The target is small ribosomal subunit protein uS8.

Target sequence: MFVVWQTTRVHPPFWRMPVVFPRTCCKRRTAGSDESEFLKGDMTDTIADMITRLRNGYAAHKTTVDMPHSKQKEAIGRLLEKEQYIEKLEVTGEGVEKALVLSLKYTEKRPVLTGIVRLSKPGLRKYSPANRIPRSLGGYGLTIVSTSMGIMSDKEAKKKGVGGELLCSVW

Starting minibinder sequence: PLNGADEEGLSPRLRRFYRQLLRDVRLYMNPDDPDDMEYLAEHFETPFMRRRFIERRGEEDYRAFIAALRRRVEIGRRRQQ

This is the structural model for those sequences.
Amino acid sequence: MFVVWQTTRVHPPFWRMPVVFPRTCCKRRTAGSDESEFLKGDMTDTIADMITRLRNGYAAHKTTVDMPHSKQKEAIGRLLEKEQYIEKLEVTGEGVEKALVLSLKYTEKRPVLTGIVRLSKPGLRKYSPANRIPRSLGGYGLTIVSTSMGIMSDKEAKKKGVGGELLCSVW
Amino acid sequence: PLNGADEEGLSPRLRRFYRQLLRDVRLYMNPDDPDDMEYLAEHFETPFMRRRFIERRGEEDYRAFIAALRRRVEIGRRRQQ
């Protein structure tokens, strides 16, 4: 997915991804929403897939998005729900058809989640000790960290004194 | 250079937060690019973020903070001209 700006830009303002996506996503910006799917990871990067589906859902102003289940995606979704970026997360189906359904959140018809970027990527992992976990938007966003104690927010990881892999930044 | 021109009217506490925010966002955007700063201002102007900011810091600080971001956008655009 990528952000479309005003009249002279590719994405609407609230979908703009400054550092990771304005330039790197240009390699895939040949067809609007189709090119947003270039941010979908292969199936081995399930977090990138989740991010792409969320962006596409919000861009299309959908009520829900669904995606194949994984424990990692479920943990991320529960954290987004807890931090009120989405209305709720539901697990449906069984076996290979098990899926996550995320109810997207809007306030006054504006998406609550306006930005989400993948930090650690399969080709370039990013780790941080507890005291150096980067803040998302000065503490008004959310950095999602995978630690030995589970997937948690930057604030919770700092409180528990654990570091880990920086999965994504949300705002 | 900005030399703190965008920071006019910020209380000392809000100014420290503002500076920290600009350092933090360098991971994702360029705080010297007016397009990036306008995006950031628009994000904090969304109803959800406005409410969250006001709940934490009050409406007076919110208005000063948005004014600082918008001043930064204006200064940056003048330099592009």
């Amino acid at each position: 997915m990528f952000v479309v700006w005003q009249t002279t830009r590719v994405h609407p303002p609230f979908w703009r991804m400054p550092v990771v996506f304005p330039r790197t996503c240009c390699k895939r910006r040949t067809a609007g929403s189709d090119e947003s799917e270039f941010l979908k990871g292969d199936m081995t990067d399930t977090i990138a897939d989740m991010i792409t589906r969320l962006r596409n859902g919000y861009a299309a102003h959908k009520t829900t998005v669904d995606m194949p289940h994984s424990k990692q995606k479920e943990a991320i979704g529960r954290l987004l729900e807890k931090e009120q970026y989405i209305e709720k997360l539901e697990v449906t189906g069984e076996g290979v058809e098990k899926a996550l359904v995320l109810s997207l959140k809007y306030t006054e018809k504006r998406p609550v989640l306006t930005g989400i970027v993948r930090l650690s990527k399969p080709g370039l992992r990013k780790y941080s000790p507890a005291n150096r976990i980067p803040r998302s938007l000065g503490g008004y966003g959310l950095t999602i960290v995978s630690t030995s104690m589970g997937i948690m927010s930057d604030k919770e990881a700092k409180k528990k004194g654990v570091g880990g892999e920086l999965l994504c930044s949300v705002w | 250079p900005l030399n703190g021109a965008d920071e006019e009217g910020l209380s000392p506490r809000l100014r420290r937060f503002y500076r920290q925010l600009l350092r933090d966002v360098r991971l994702y955007m360029n705080p010297d690019d007016p397009d990036d700063m306008e995006y950031l201002a628009e994000h904090f102007e969304t109803p959800f973020m406005r409410r969250r900011f006001i709940e934490r810091r009050g409406e007076e600080d919110y208005r000063a903070f948005i004014a600082a971001l918008r001043r930064r956008v204006e200064i940056g655009r003048r330099r592009q001209q």

Every structure and binding outcome here is predicted by computation, not measured.

Problem: What does the swap Y39H, in the binder's second helix, do to binding?

Solution: It is predicted to boost binding. The tyrosine lies against target P13 and R16 and hydrogen-bonds to W171 and the T114 backbone. Histidine keeps the W171 bond and rests on target W15 and T114 as the pose shifts. Binder D35 and R52 each lose a hydrogen bond, so the smaller ring may fit well enough to offset those losses. Y39H joins the parent sequence, the running best on which each round builds.

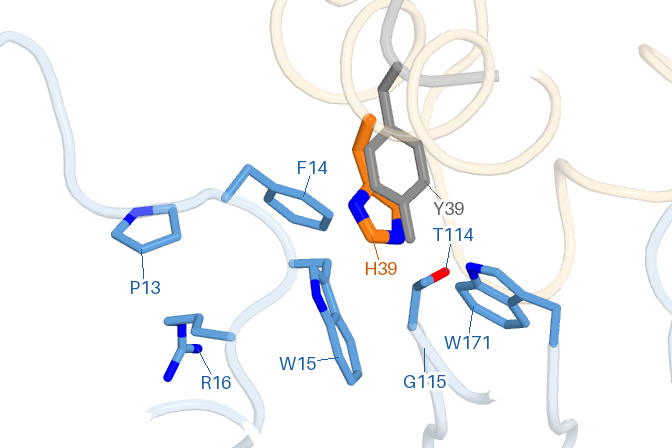
Y39H, with the old side chain gray, the new one orange, and target residues including W15, T114 and W171 blue. Here and below, any dashes link polar atoms that lie close in one sampled model; the text counts only contacts that most of the models share.

Problem: How does D24E/R56W, in the first and third helices, compare with the parent sequence?

Solution: The modelled interaction gets much weaker. Binder D24 forms a salt bridge with target R135, whereas E24 lies against L137 and W171 in a shifted pose. Binder W56 keeps the arginine's contact with target Y140 and adds G139, but binder L27 leaves target L119 and P134. New polar contacts elsewhere apparently cannot compensate. Neither swap can be blamed alone, and both are dropped.

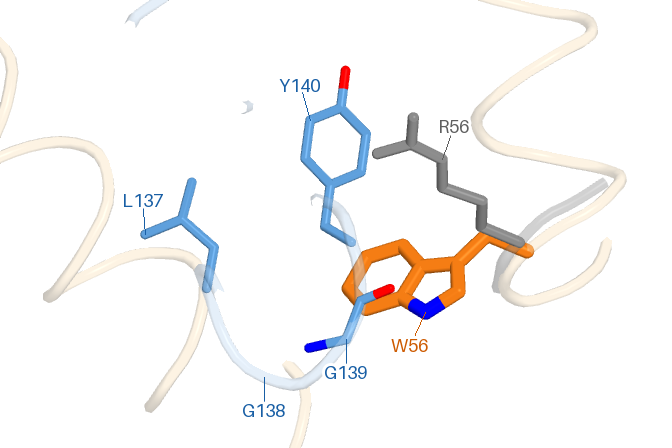
R56W near target L137, G139 and Y140, with the old binder laid onto the new pose.

Problem: What follows from L40R in the second helix?

Solution: Predicted affinity decreases sharply, so leucine stays. Both side chains touch target L137, but with arginine the binder moves and its H39 loses target W15, T114 and W171. A charged group probably suits this hydrophobic spot poorly.

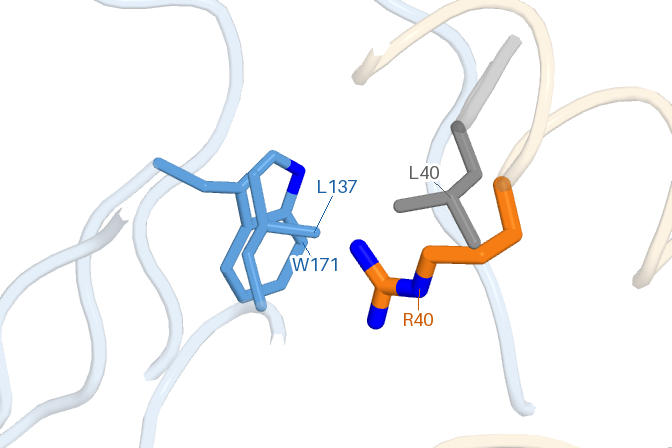
L40R beside target L137 and W171.

Problem: How does the third helix take F48D/R56I?

Solution: Predicted binding is about unchanged, and the parent sequence stands. Binder position 48 trades nonpolar contact with target V112 for a hydrogen bond to T107, while isoleucine at 56 still meets target Y140. Binder R52 regains its bond to the Y140 backbone. The gains and losses may cancel.

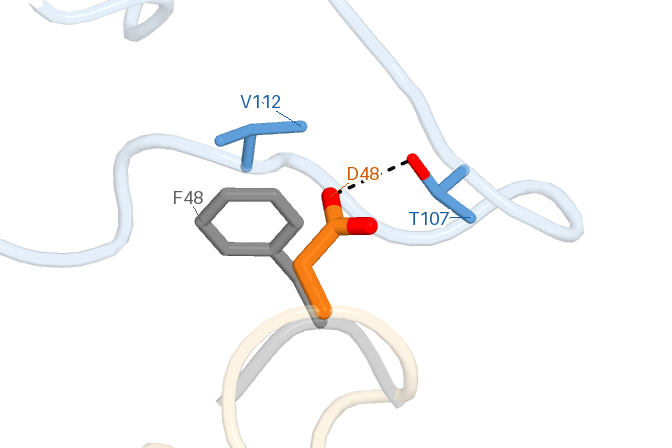
F48D with target T107 and V112.

Problem: What happens with M29R/F53S, in a loop and the third helix?

Solution: The pair is predicted to destabilize the complex greatly and is discarded. In the parent sequence, M29 rests on target W171 and F53 on target Y140. The variant cannot be placed reliably on the target, so its contacts are unknown. Taking hydrophobic partners from two aromatic rings is a plausible cause, though the two effects cannot be separated.

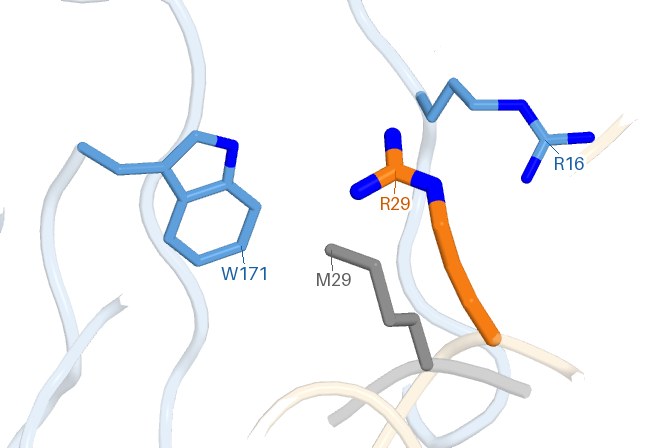
M29R with target R16 and W171.

Problem: Does D36Y, in the second helix, change the interaction?

Solution: It is predicted to diminish binding and is not kept. The aspartate has no consistent partner on the target, while tyrosine reaches target P13. That added contact does not explain the decline.

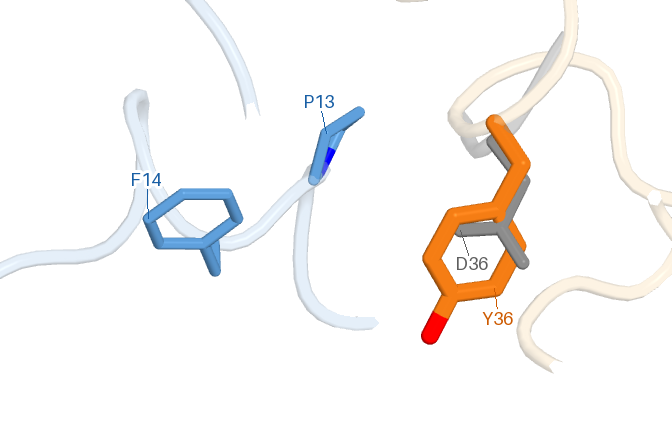
D36Y near target P13 and F14.

Problem: What comes of D24E/R56Y, in the first and third helices?

Solution: Predicted affinity holds roughly level, leaving the parent sequence in place. Binder E24 preserves the salt bridge to target R135, and Y56 only grazes target Y140. Binder F17 loses target G138, while R52 gains a bond to the Y140 backbone. Since D24E is tolerated here, the loss in round two probably involves the bulky tryptophan, alone or together with the glutamate.

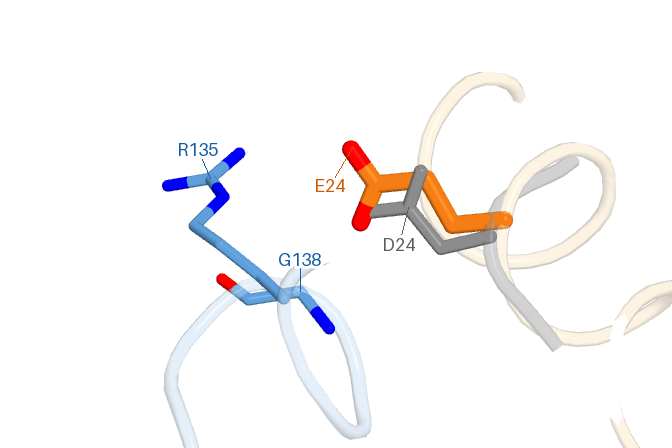
D24E with target R135 and G138.

Problem: What is the effect of D35Q in the second helix?

Solution: The modelled interaction is about as strong as before, and D35 stays. The aspartate makes no lasting contact and glutamine merely brushes target V10, suggesting that this side chain contributes little.

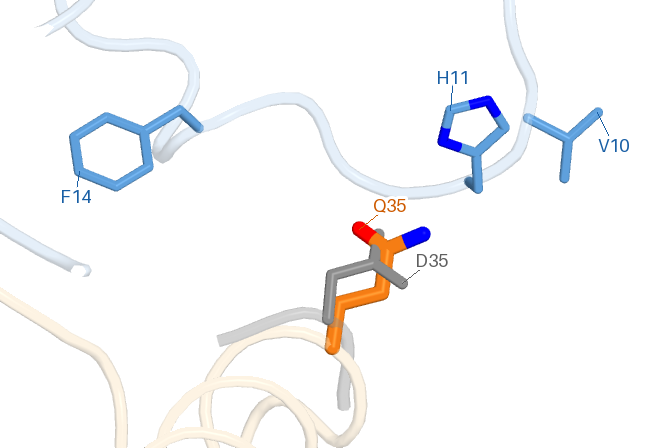
D35Q near target V10, H11 and F14.

Problem: How does L27P in the first helix fare?

Solution: Predicted affinity decreases, so the swap is rejected. Leucine nestles against target L119 and P134, and proline holds neither. Losing that nonpolar patch is the likely cost, and proline may also disturb the helix because it lacks a backbone amide hydrogen.

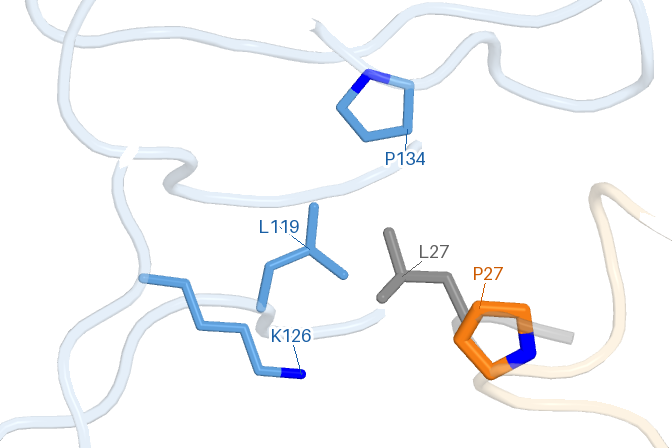
L27P with target L119, K126 and P134.

Problem: What does T46M do in the loop between the second and third helices?

Solution: It is predicted to destabilize the complex. Threonine lightly touches target R110, P111 and T114, whereas methionine settles on V112 and the pose changes. Salt bridges form from binder E42 to target R110 and from binder R52 to target E83. However, binder L27 loses target L119 and P134, and binder Y28 loses target S169. The longer side chain may lever the first helix out of position. T46 is retained.

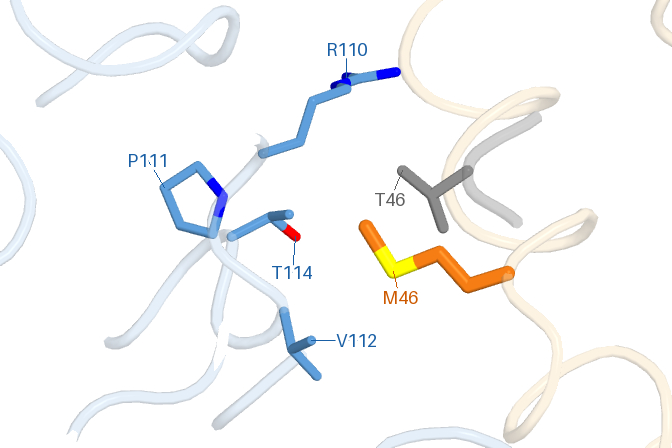
T46M among target R110, P111, V112 and T114.

Problem: Where does F53L, in the third helix, leave the design?

Solution: Predicted binding is much the same, and the parent sequence keeps F53. Leucine contacts target Y140 as phenylalanine does, and binder R52 picks up a bond to that residue's backbone. A hydrophobic side chain seems sufficient here, even without a ring.

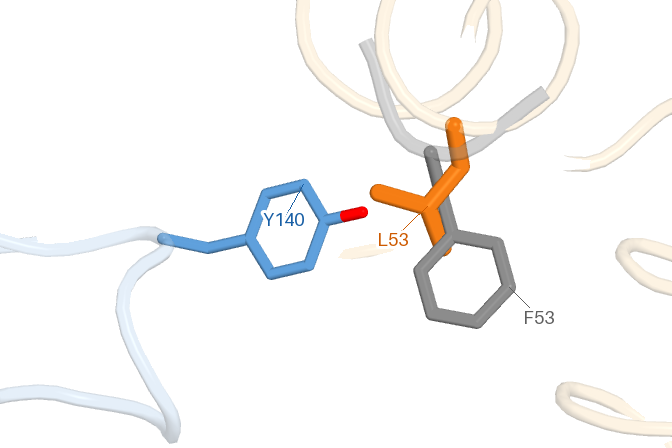
F53L beside target Y140.

Problem: What about D36F in the second helix?

Solution: Modelled affinity hardly moves, so the swap is left behind. Unlike aspartate, phenylalanine engages target F14, W15 and W171. Binder M29 also gains target F14, but binder H43 loses target L137. Neither aromatic residue tried at position 36 turns extra contact into a predicted gain.

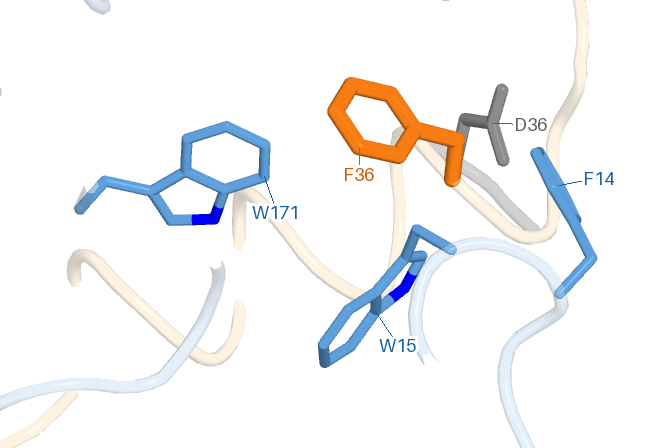
D36F with target F14, W15 and W171.

Problem: How does the design respond to H43T/G76L, in the second and fourth helices?

Solution: The modelled interaction gets stronger, and both swaps enter the parent sequence. Threonine keeps histidine's hydrogen bond to target T114 and its contact with W171, while giving up packing against T114 and L137. Binder F48 and R52 now reach target Y85, and binder M49 meets target W171. Position 76 has no stable target contact before or after. The smaller threonine may let its neighbours settle, and leucine may steady the helix better than glycine, but neither swap is tested alone.

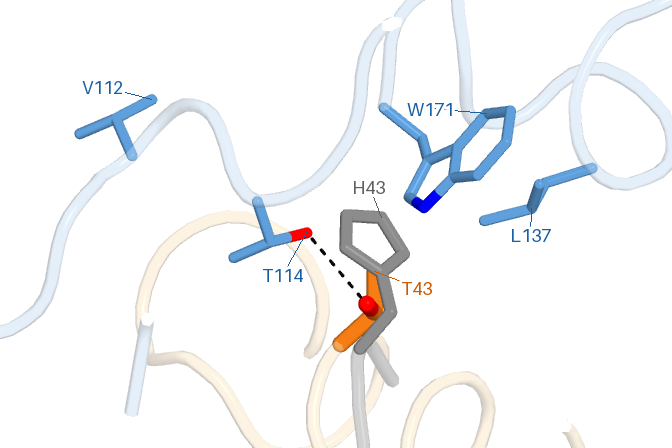
H43T with target V112, T114, L137 and W171.

Problem: What results from D35S/Q80M, also in the second and fourth helices?

Solution: Predicted affinity stays about where it is, and neither swap is adopted. Serine skims target R16, where aspartate has no regular partner, and binder position 80 makes no persistent contact in either form. Both sites appear peripheral.

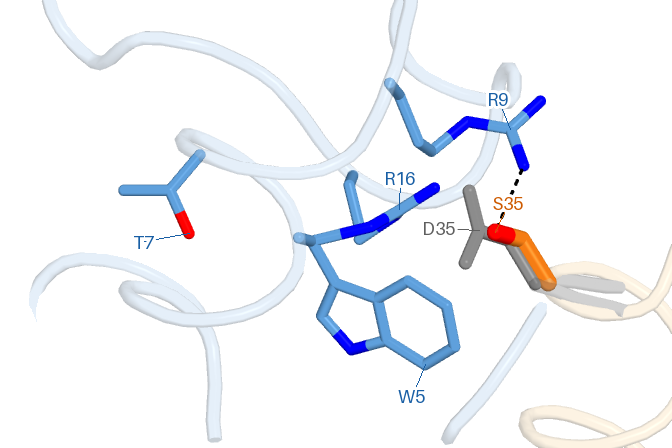
D35S near target W5, T7, R9 and R16.

Problem: Does D33P, in the loop before the second helix, make a difference?

Solution: The complex is predicted to be about equally stable, so D33 remains. Neither residue holds on to the target. Elsewhere, binder Y28 gains target S136 while binder L27 loses target L119, perhaps an even exchange.

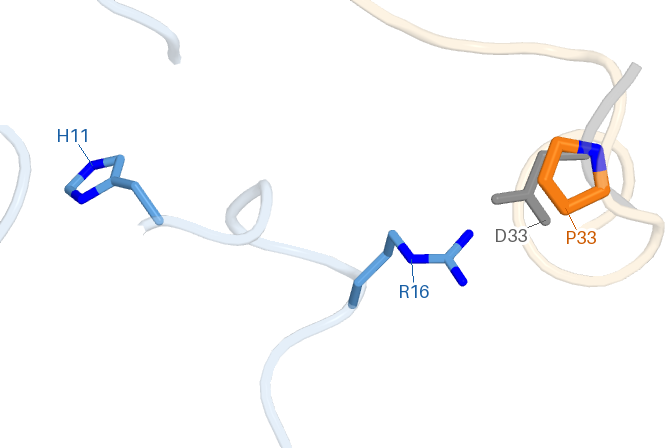
D33P near target H11 and R16.

The best design overall carries Y39H/H43T/G76L. Its interface is modelled with confidence, and it is predicted to bind far better than the starting minibinder.

Final sequence: PLNGADEEGLSPRLRRFYRQLLRDVRLYMNPDDPDDMEHLAETFETPFMRRRFIERRGEEDYRAFIAALRRRVEILRRRQQ

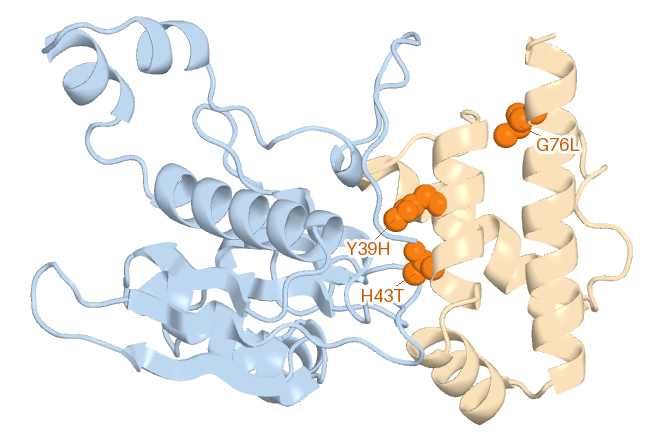
The whole final complex, with the target pale blue, the binder pale orange, and side chains that differ from the start as orange spheres.

The predictions favor a binder that covers target L137, Y140 and W171 with hydrophobic side chains. Binder L21, Y28, L40 and F44 surround L137; binder F17, F44, M49 and F53 meet Y140; and binder Y28, M29 and M49 lie against W171. Leucine serves about as well as phenylalanine at 53, and leucine at 27 supplies a further patch on target L119 and P134.

Among polar groups, the favored design has compact hydrogen-bonding residues: histidine at 39 for target W171 and threonine at 43 for target T114, the latter accompanied by leucine at 76. Binder arginines 52, 56 and 57 add bonds around target Y85, G139 and Y140, although 56 tolerates some alternatives.

The predictions argue against arginine at 40, proline at 27, methionine at 46, tyrosine at 36, and the pairs M29R/F53S and D24E/R56W. They favor preserving the hydrophobic contacts and refining the fit beside them over reaching for new contacts from positions 35 and 36.